Q: The target is small ribosomal subunit protein bS6 from Hyphomicrobiales: MPLYEHVYLARQDITNQQVESITKSIEDTVKDEGGSIDRIEYWGLRQLAYKIKKNRKAHYTMMNINASSETLKKVERQISLNENILRHISIKVDKFEDGPSLMMNSRSTESSE

The starting nanobody, numbered sequentially like the target, is: QVQLAETGGGLVQPGGARTLSCAASESIFRFLIMGWYRQAPGKPRELVAEIDVFDGTNYGDSLKGRFTISRDNAANTVNLQMNNLAPEDTALYYCNARRFRRGSDGAYWGQGTQVTVSS

Predicted starting complex, target first:
Amino acid sequence: MPLYEHVYLARQDITNQQVESITKSIEDTVKDEGGSIDRIEYWGLRQLAYKIKKNRKAHYTMMNINASSETLKKVERQISLNENILRHISIKVDKFEDGPSLMMNSRSTESSE
Amino acid sequence: QVQLAETGGGLVQPGGARTLSCAASESIFRFLIMGWYRQAPGKPRELVAEIDVFDGTNYGDSLKGRFTISRDNAANTVNLQMNNLAPEDTALYYCNARRFRRGSDGAYWGQGTQVTVSS
Repeated sequence: MPLYEHVYLARQDITNQQVESITKSIEDTVKDEGGSIDRIEYWGLRQLAYKIKKNRKAHYTMMNINASSETLKKVERQISLNENILRHISIKVDKFEDGPSLMMNSRSTESSE
Repeated sequence: QVQLAETGGGLVQPGGARTLSCAASESIFRFLIMGWYRQAPGKPRELVAEIDVFDGTNYGDSLKGRFTISRDNAANTVNLQMNNLAPEDTALYYCNARRFRRGSDGAYWGQGTQVTVSS
């Protein structure tokens, strides 16, 4: 079953708890369709070079998704309908990396709300 | 195999400006993060600036807003505008690119371009 590195950006004006709720909703969709999530990383509230829909910053979240391409398309449609999600990308990979990403070391803002 | 080529280095007077460019052998949109690091003799390599596929940016602490990273989609380059250069900015400047979080297939370095700030 395909492996994807998925990253999504959420509006700066939502809370970390709201970000966690979005992530949980995506995770539930993947699991309901027979996939799995290998790792979730919150990369923090990060500065953007250009505004996206009037946001100068965005919450970055990475998810390692093991799912069919059909399941990923369903996730991407769910994302496109969520007004709190600014951007996303999914990259098909041959394997997931072990351990935390380098982005975890360079988080510009951490919120524990 | 991805190749990164830096240009724009050279000798510059204090207070001067310089633009570094990093060209990739394939589309820059295949990389999650591209950026610039620098290394002065006898010092560790340090982050200067990085830009991700969403145009999110991160800058090294010592730069005080003098440097700006950007993507040039038409030229397929990632550029570093350096202003108000000082002798302390003298270093070998490296381009870096990552396709994935990490791993040998996901991290690439250029050969570096020397920037020397001297009167």

A: All structures and outcomes here are computed, and no binder has been made or measured.

Q: What does changing the binder's glycine 56 to tryptophan in CDR2 do in round one?

A: Predicted binding is reduced. Gly56 only grazes the target's Gln47, Leu48, Ala49 and Tyr60, and the variant cannot be placed reliably, so its contacts are unknown. The starting design remains the template, the best so far.

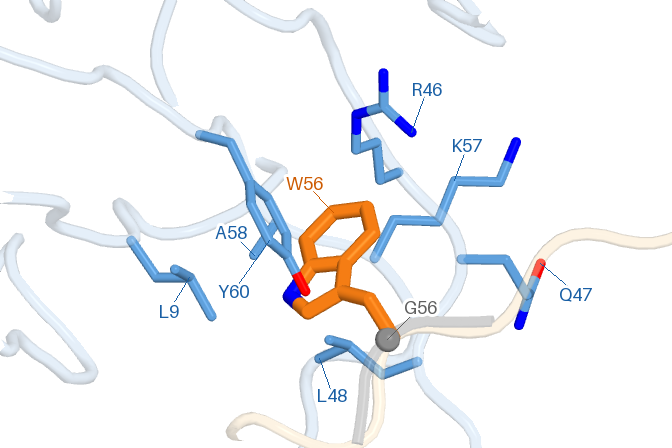
Glycine 56 to tryptophan is overlaid on the earlier pose, with the old residue gray, the new orange, and target residues including Gln47, Leu48 and Tyr60 blue. Throughout, dashed lines are the polar contacts of just the one model drawn; some don't hold up in repeat predictions, and the text doesn't count them.

Q: What about arginine 102 to lysine in CDR3?

A: Predicted binding is improved, and the substitution enters the template. Arginine hydrogen-bonds to the backbone of target Asp98, whereas lysine forms a salt bridge with target Glu97, a charge pairing that may explain the gain. The binder's Phe100 also gains contact with target Tyr60, and its Arg101 a hydrogen bond to target Ser101.

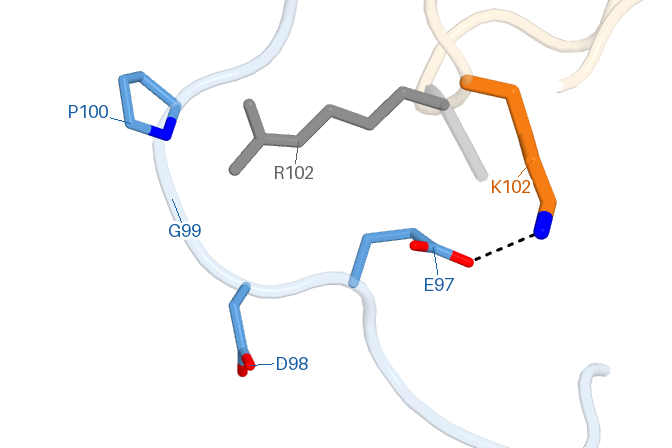
Arginine 102 to lysine appears beside target Glu97 and Asp98.

Q: Round three pairs aspartate 55 to glycine in CDR2 with serine 104 to tryptophan in CDR3. What follows?

A: The pair is expected to enhance affinity, and both are kept. Gly55 gives up aspartate's packing against target Tyr50 but retains the backbone hydrogen bond with target Ala49, while binder Arg71 gains a backbone hydrogen bond to that tyrosine. Trp104 brushes target Leu102, where serine has no lasting contact. Neither substitution can be credited alone.

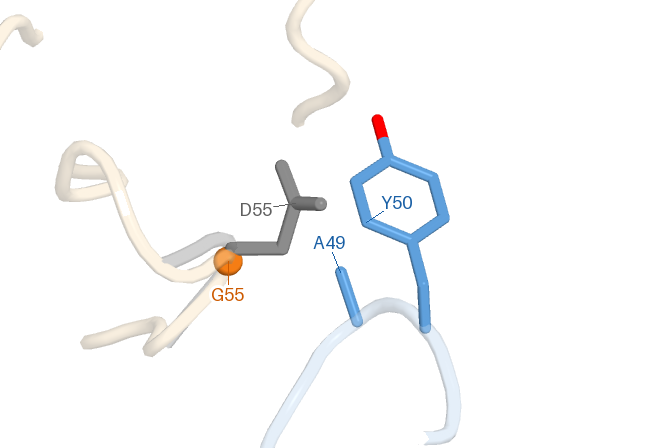
Aspartate 55 to glycine is shown with target Ala49 and Tyr50.

Q: And phenylalanine 54 to tryptophan in CDR2, with arginine 99 to asparagine in CDR3?

A: Predicted binding is greatly reduced, so the template stands. Phe54 lies in a largely hydrophobic target patch including Val7, Leu9, Tyr60 and Ile89, and Arg99 forms salt bridges with target Glu5 and Glu97. The variant has no dependable pose; a bulkier ring, the lost charge or both could be responsible.

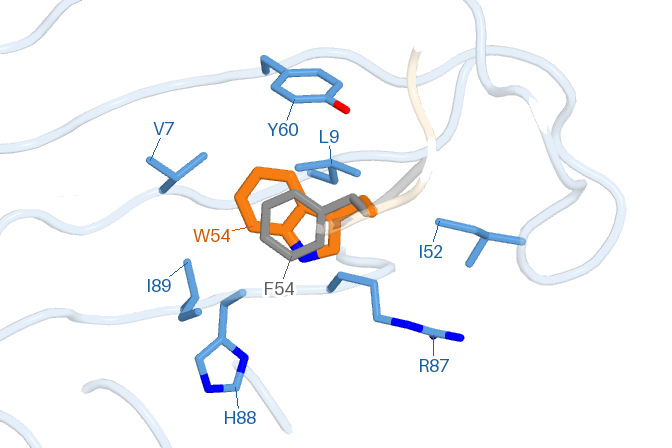
Phenylalanine 54 to tryptophan is overlaid on the earlier pose among target Leu9, Tyr60, Arg87 and Ile89.

Q: How does phenylalanine 31 to isoleucine in CDR1 fare?

A: It is superior by the score and joins the template. Phenylalanine has no stable target contact, but isoleucine rests against target Ile89, apparently extending the hydrophobic contact with that strand.

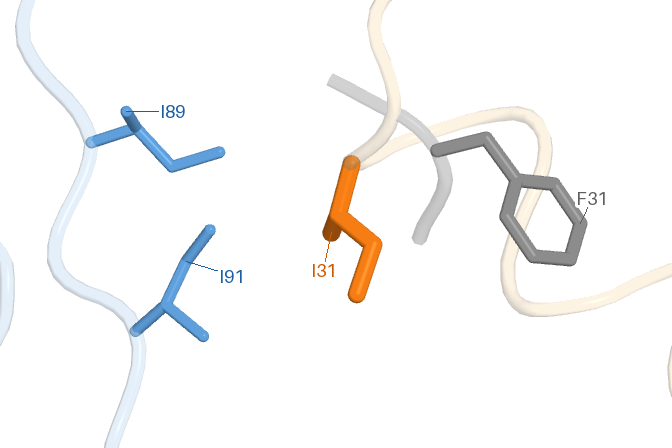
Phenylalanine 31 to isoleucine appears with target Ile89 and Ile91.

Q: Round six combines isoleucine 51 to valine and glycine 56 to serine in CDR2 with phenylalanine 100 to leucine in CDR3. What happens?

A: The variant is far inferior by the score and is dropped. In the template, Ile51 skims target Ala49, the Gly56 backbone hydrogen-bonds to target Tyr60, and Phe100 nestles among target Val7, Trp43, Tyr60 and Met103. The new arrangement is too uncertain to show which substitution matters.

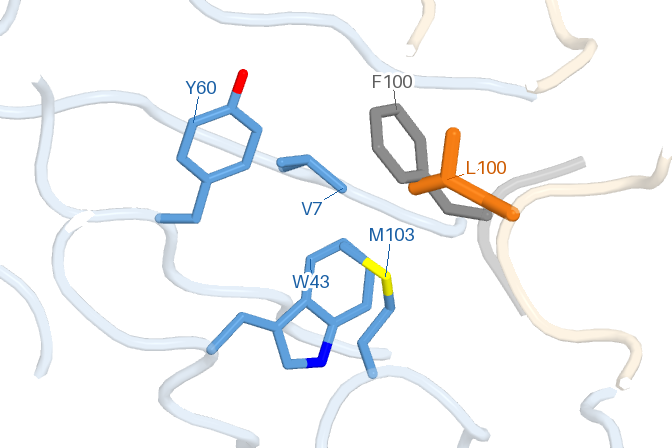
Phenylalanine 100 to leucine is shown among target Val7, Trp43, Tyr60 and Met103.

Q: What comes of glycine 56 to tryptophan alongside lysine 102 to glutamine and glycine 106 to aspartate in CDR3?

A: Predicted binding is improved, and all three carry forward. Trp56 exchanges glycine's hydrogen bond for packing against target Arg46, Met103 and Ser106, and binder Leu32 now meets target Ile89 and Ile91.

There are apparent costs. Gln102 loses the salt bridge and only grazes target Leu102, while Asp106 puts a previously uninvolved position near the like charge of target Glu97. Binder Thr57 loses its backbone hydrogen bond with target Gln47, and binder Phe54 its contact with target Val7 and His88. Given round one, tryptophan's value seems to depend on the surrounding sequence.

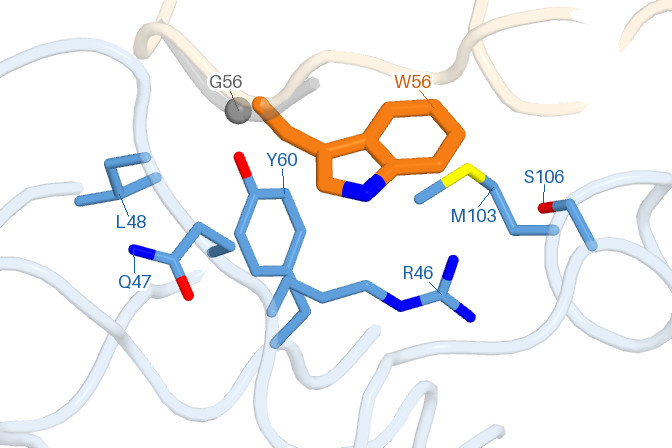
Glycine 56 to tryptophan appears with target Arg46, Met103 and Ser106.

Q: What about arginine 30 to aspartate and leucine 32 to valine in CDR1, plus tryptophan 56 to methionine?

A: Together they are expected to reduce affinity, and none is kept. Asp30 engages target Ile91 more than arginine does, but the shorter Val32 scarcely reaches target Ile89 and Ile91. Met56 still meets target Arg46 and Met103, trading Ser106 for Tyr60, and binder Phe100 loses target Met103. Looser hydrophobic packing is a possible cause.

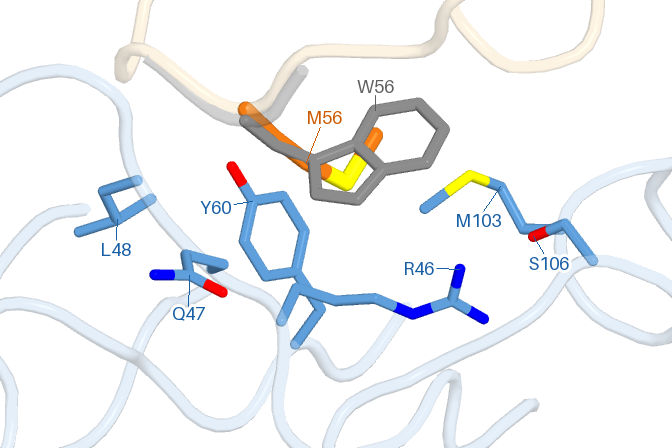
Tryptophan 56 to methionine is shown near target Arg46, Tyr60 and Met103.

Q: Round nine changes isoleucine 33 to threonine in CDR1. What is the result?

A: Predicted binding is sharply reduced, so isoleucine stays. Neither side chain contacts the target steadily, and the contacts do not explain so large a loss, although binder Lys64 comes near the like-charged target Arg107. Isoleucine may support the binder's own loops.

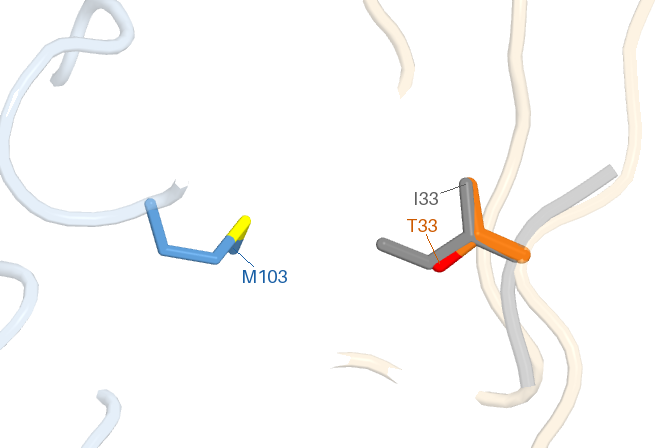
Isoleucine 33 to threonine is drawn with target Met103.

Q: And phenylalanine 54 to tyrosine with threonine 57 to methionine in CDR2, plus tryptophan 104 to phenylalanine?

A: Predicted binding is essentially unchanged, and the template is retained. Tyr54 trades target Ile89 for Ile52 and adds a backbone hydrogen bond to target Tyr50. Met57 settles against target Ala49, which threonine only skims. However, Phe104 has less contact with target Leu102, and binder Leu32 loses target Ile91, so gains and losses may cancel.

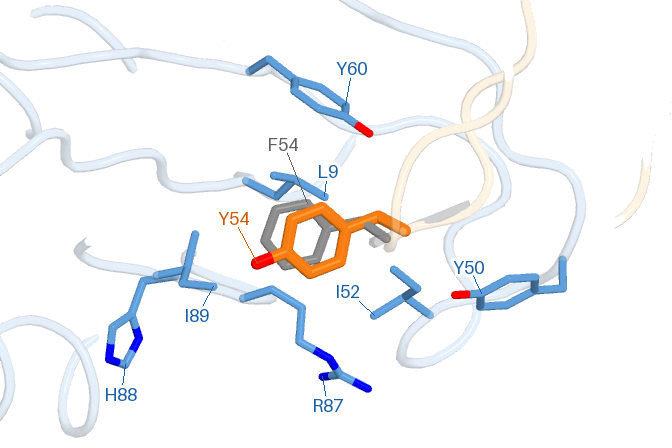
Phenylalanine 54 to tyrosine appears among target Leu9, Tyr50, Ile52 and Tyr60.

Q: How about aspartate 52 to methionine in CDR2 with glutamine 102 to methionine?

A: By the score, this pair is far inferior, and it is discarded. Asp52 both hydrogen-bonds to and leans against target Tyr60, whereas Gln102 merely brushes target Leu102. Methionine cannot replace that hydrogen bond, making position 52 the likelier cause, but the variant has no trustworthy pose and neither substitution is isolated.

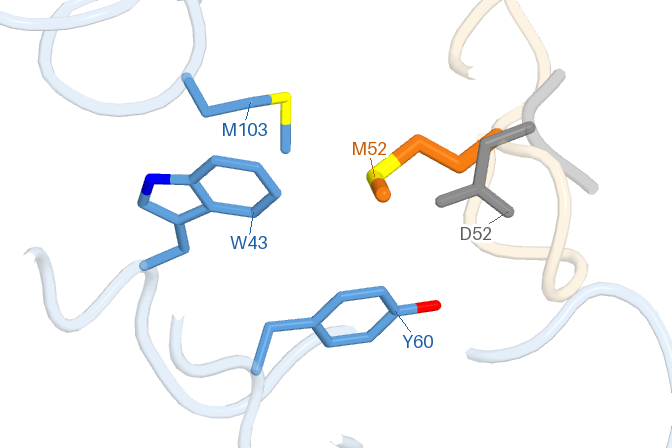
Aspartate 52 to methionine is shown with target Trp43, Tyr60 and Met103.

Q: What does tryptophan 56 to valine do in round twelve?

A: It is expected to reduce affinity greatly, so tryptophan remains. Valine keeps target Arg46 but meets Leu9, Leu48 and Tyr60 in place of Met103 and Ser106. Although binder Thr57 regains hydrogen bonding with target Gln47, binder Asp52 and Phe54 lose their packing against target Tyr60, and binder Leu32 loses target Ile89. The short, branched side chain seems to shift the wider interface.

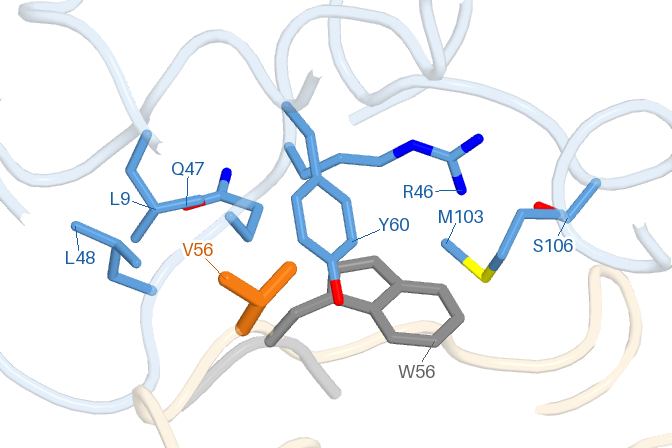
Tryptophan 56 to valine appears near target Arg46, Leu48, Tyr60 and Met103.

Q: And arginine 99 to serine?

A: Predicted binding is strongly reduced, and arginine is kept. Arg99 bridges to target Glu5 and Glu97 and lies against target Val93. No reliable pose emerges with serine, which lacks both the reach and the charge. Losing this arginine may also have contributed in round four.

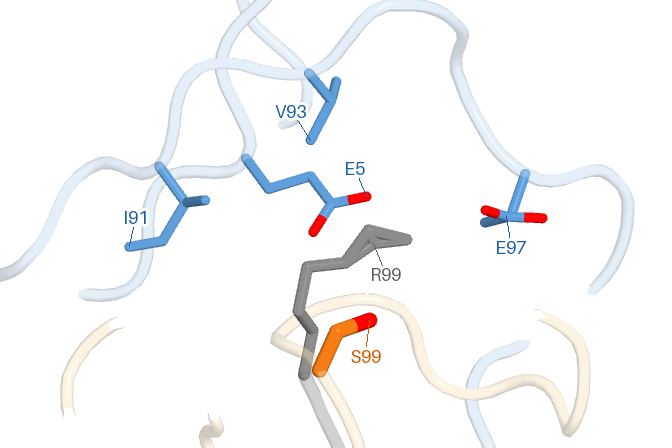
Arginine 99 to serine is overlaid on the earlier pose beside target Glu5, Val93 and Glu97.

Q: What happens with phenylalanine 100 to leucine alone?

A: It is far inferior by the score, leaving the template as it is. Leucine keeps target Trp43 and Met103 but misses Val7, and binder Leu32 loses target Ile89. The aromatic ring probably fills this hydrophobic site more completely, which could also help explain round six.

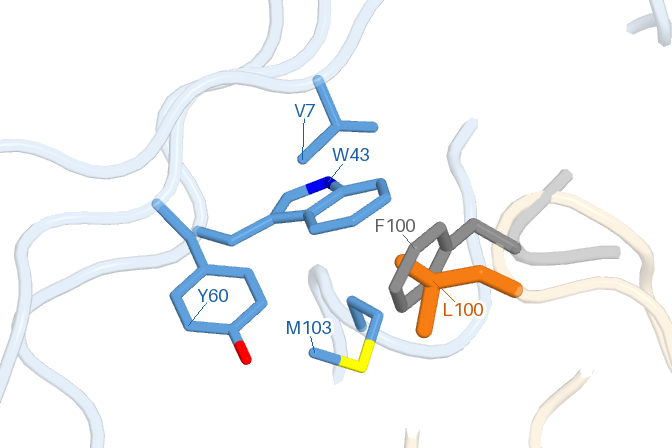
Phenylalanine 100 to leucine is drawn with target Val7, Trp43 and Met103.

Q: What about phenylalanine 29 to serine in CDR1 with phenylalanine 54 to arginine?

A: The pair is expected to reduce affinity severely and is not adopted. Phe29 only grazes target Ile91, while Phe54 sits against target Leu9, Tyr60, Arg87 and Ile89. The variant's placement is uncertain, but a positive charge would plausibly clash with that hydrophobic patch and its arginine. Ser29 may contribute too.

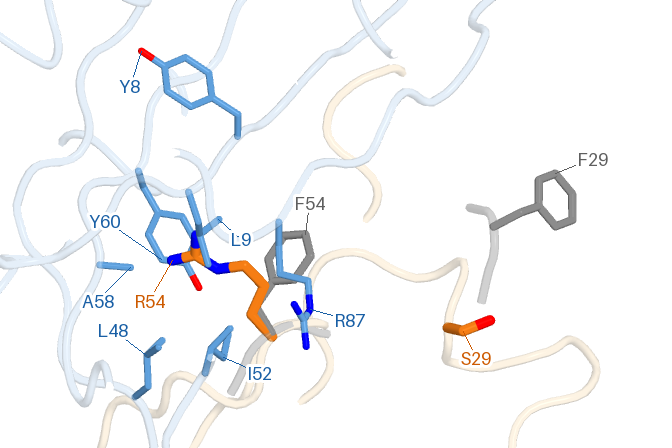
Phenylalanine 54 to arginine and phenylalanine 29 to serine are overlaid on the earlier pose with target Leu9, Tyr60 and Arg87.

Q: And arginine 30 to tyrosine with aspartate 106 to glutamate?

A: Predicted binding is much reduced, so neither is kept. Tyr30 loses arginine's faint contacts with target Ile91 and Lys92, Glu106 stays near the like charge of target Glu97, and binder Leu32 loses target Ile91. These modest changes do not fully explain the drop.

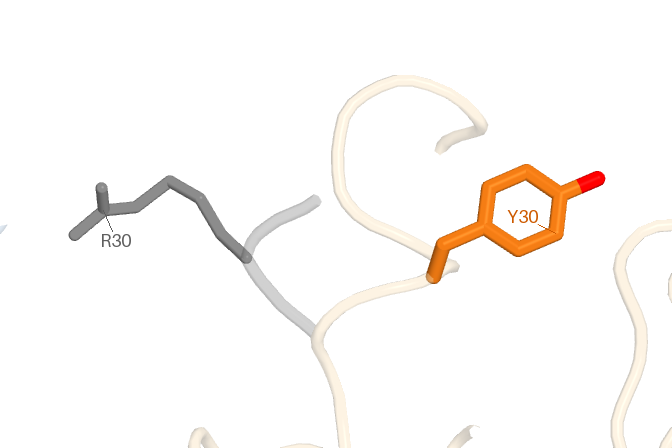
Arginine 30 to tyrosine is shown with the old binder overlaid on the new pose and no target residue close enough to draw.

Q: Which design is best overall?

A: The round seven template, which is far superior to the start by the score and has a confidently predicted interface. It carries Ile31, Gly55, Trp56, Gln102, Trp104 and Asp106: QVQLAETGGGLVQPGGARTLSCAASESIFRILIMGWYRQAPGKPRELVAEIDVFGWTNYGDSLKGRFTISRDNAANTVNLQMNNLAPEDTALYYCNARRFRQGWDDAYWGQGTQVTVSS

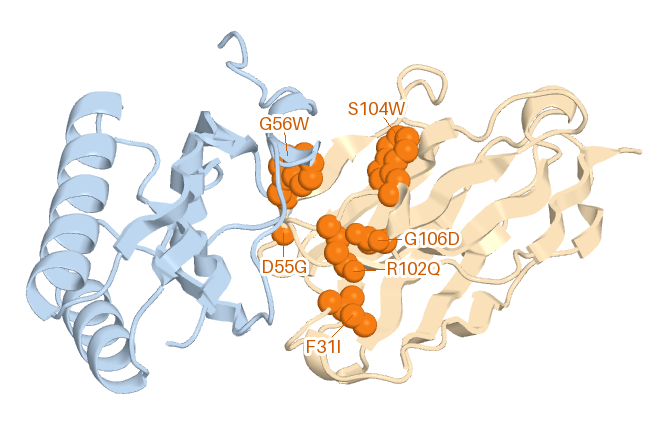
The whole complex shows the target in pale blue and the binder in pale orange, with side chains that differ from the start as orange spheres.

Q: What does this target want from a binder?

A: The predictions favor hydrophobic packing flanked by polar partners. They favor aromatic rings at binder position 54, against target Leu9 and Tyr60, and at position 100, against target Val7, Trp43 and Met103. In this sequence context, binder Trp56 suits target Arg46 and Met103, while binder Leu32 covers target Ile89 and Ile91, and binder Trp104 meets target Leu102.

Long, positive side chains suit the target's acidic residues, with binder Arg99 pairing with target Glu5 and Glu97, and binder Arg101 with target Glu41. Hydrogen bonds link binder Asp52 to target Tyr60 and the binder's Gly55 backbone to target Ala49.

The predictions disfavor removing the binder's Arg99, shrinking its Phe100 or Trp56, and replacing its Ile33 with polar threonine. Less certainly, because these come only in combinations, they also disfavor shortening Leu32, losing Asp52 or placing a positive charge at position 54.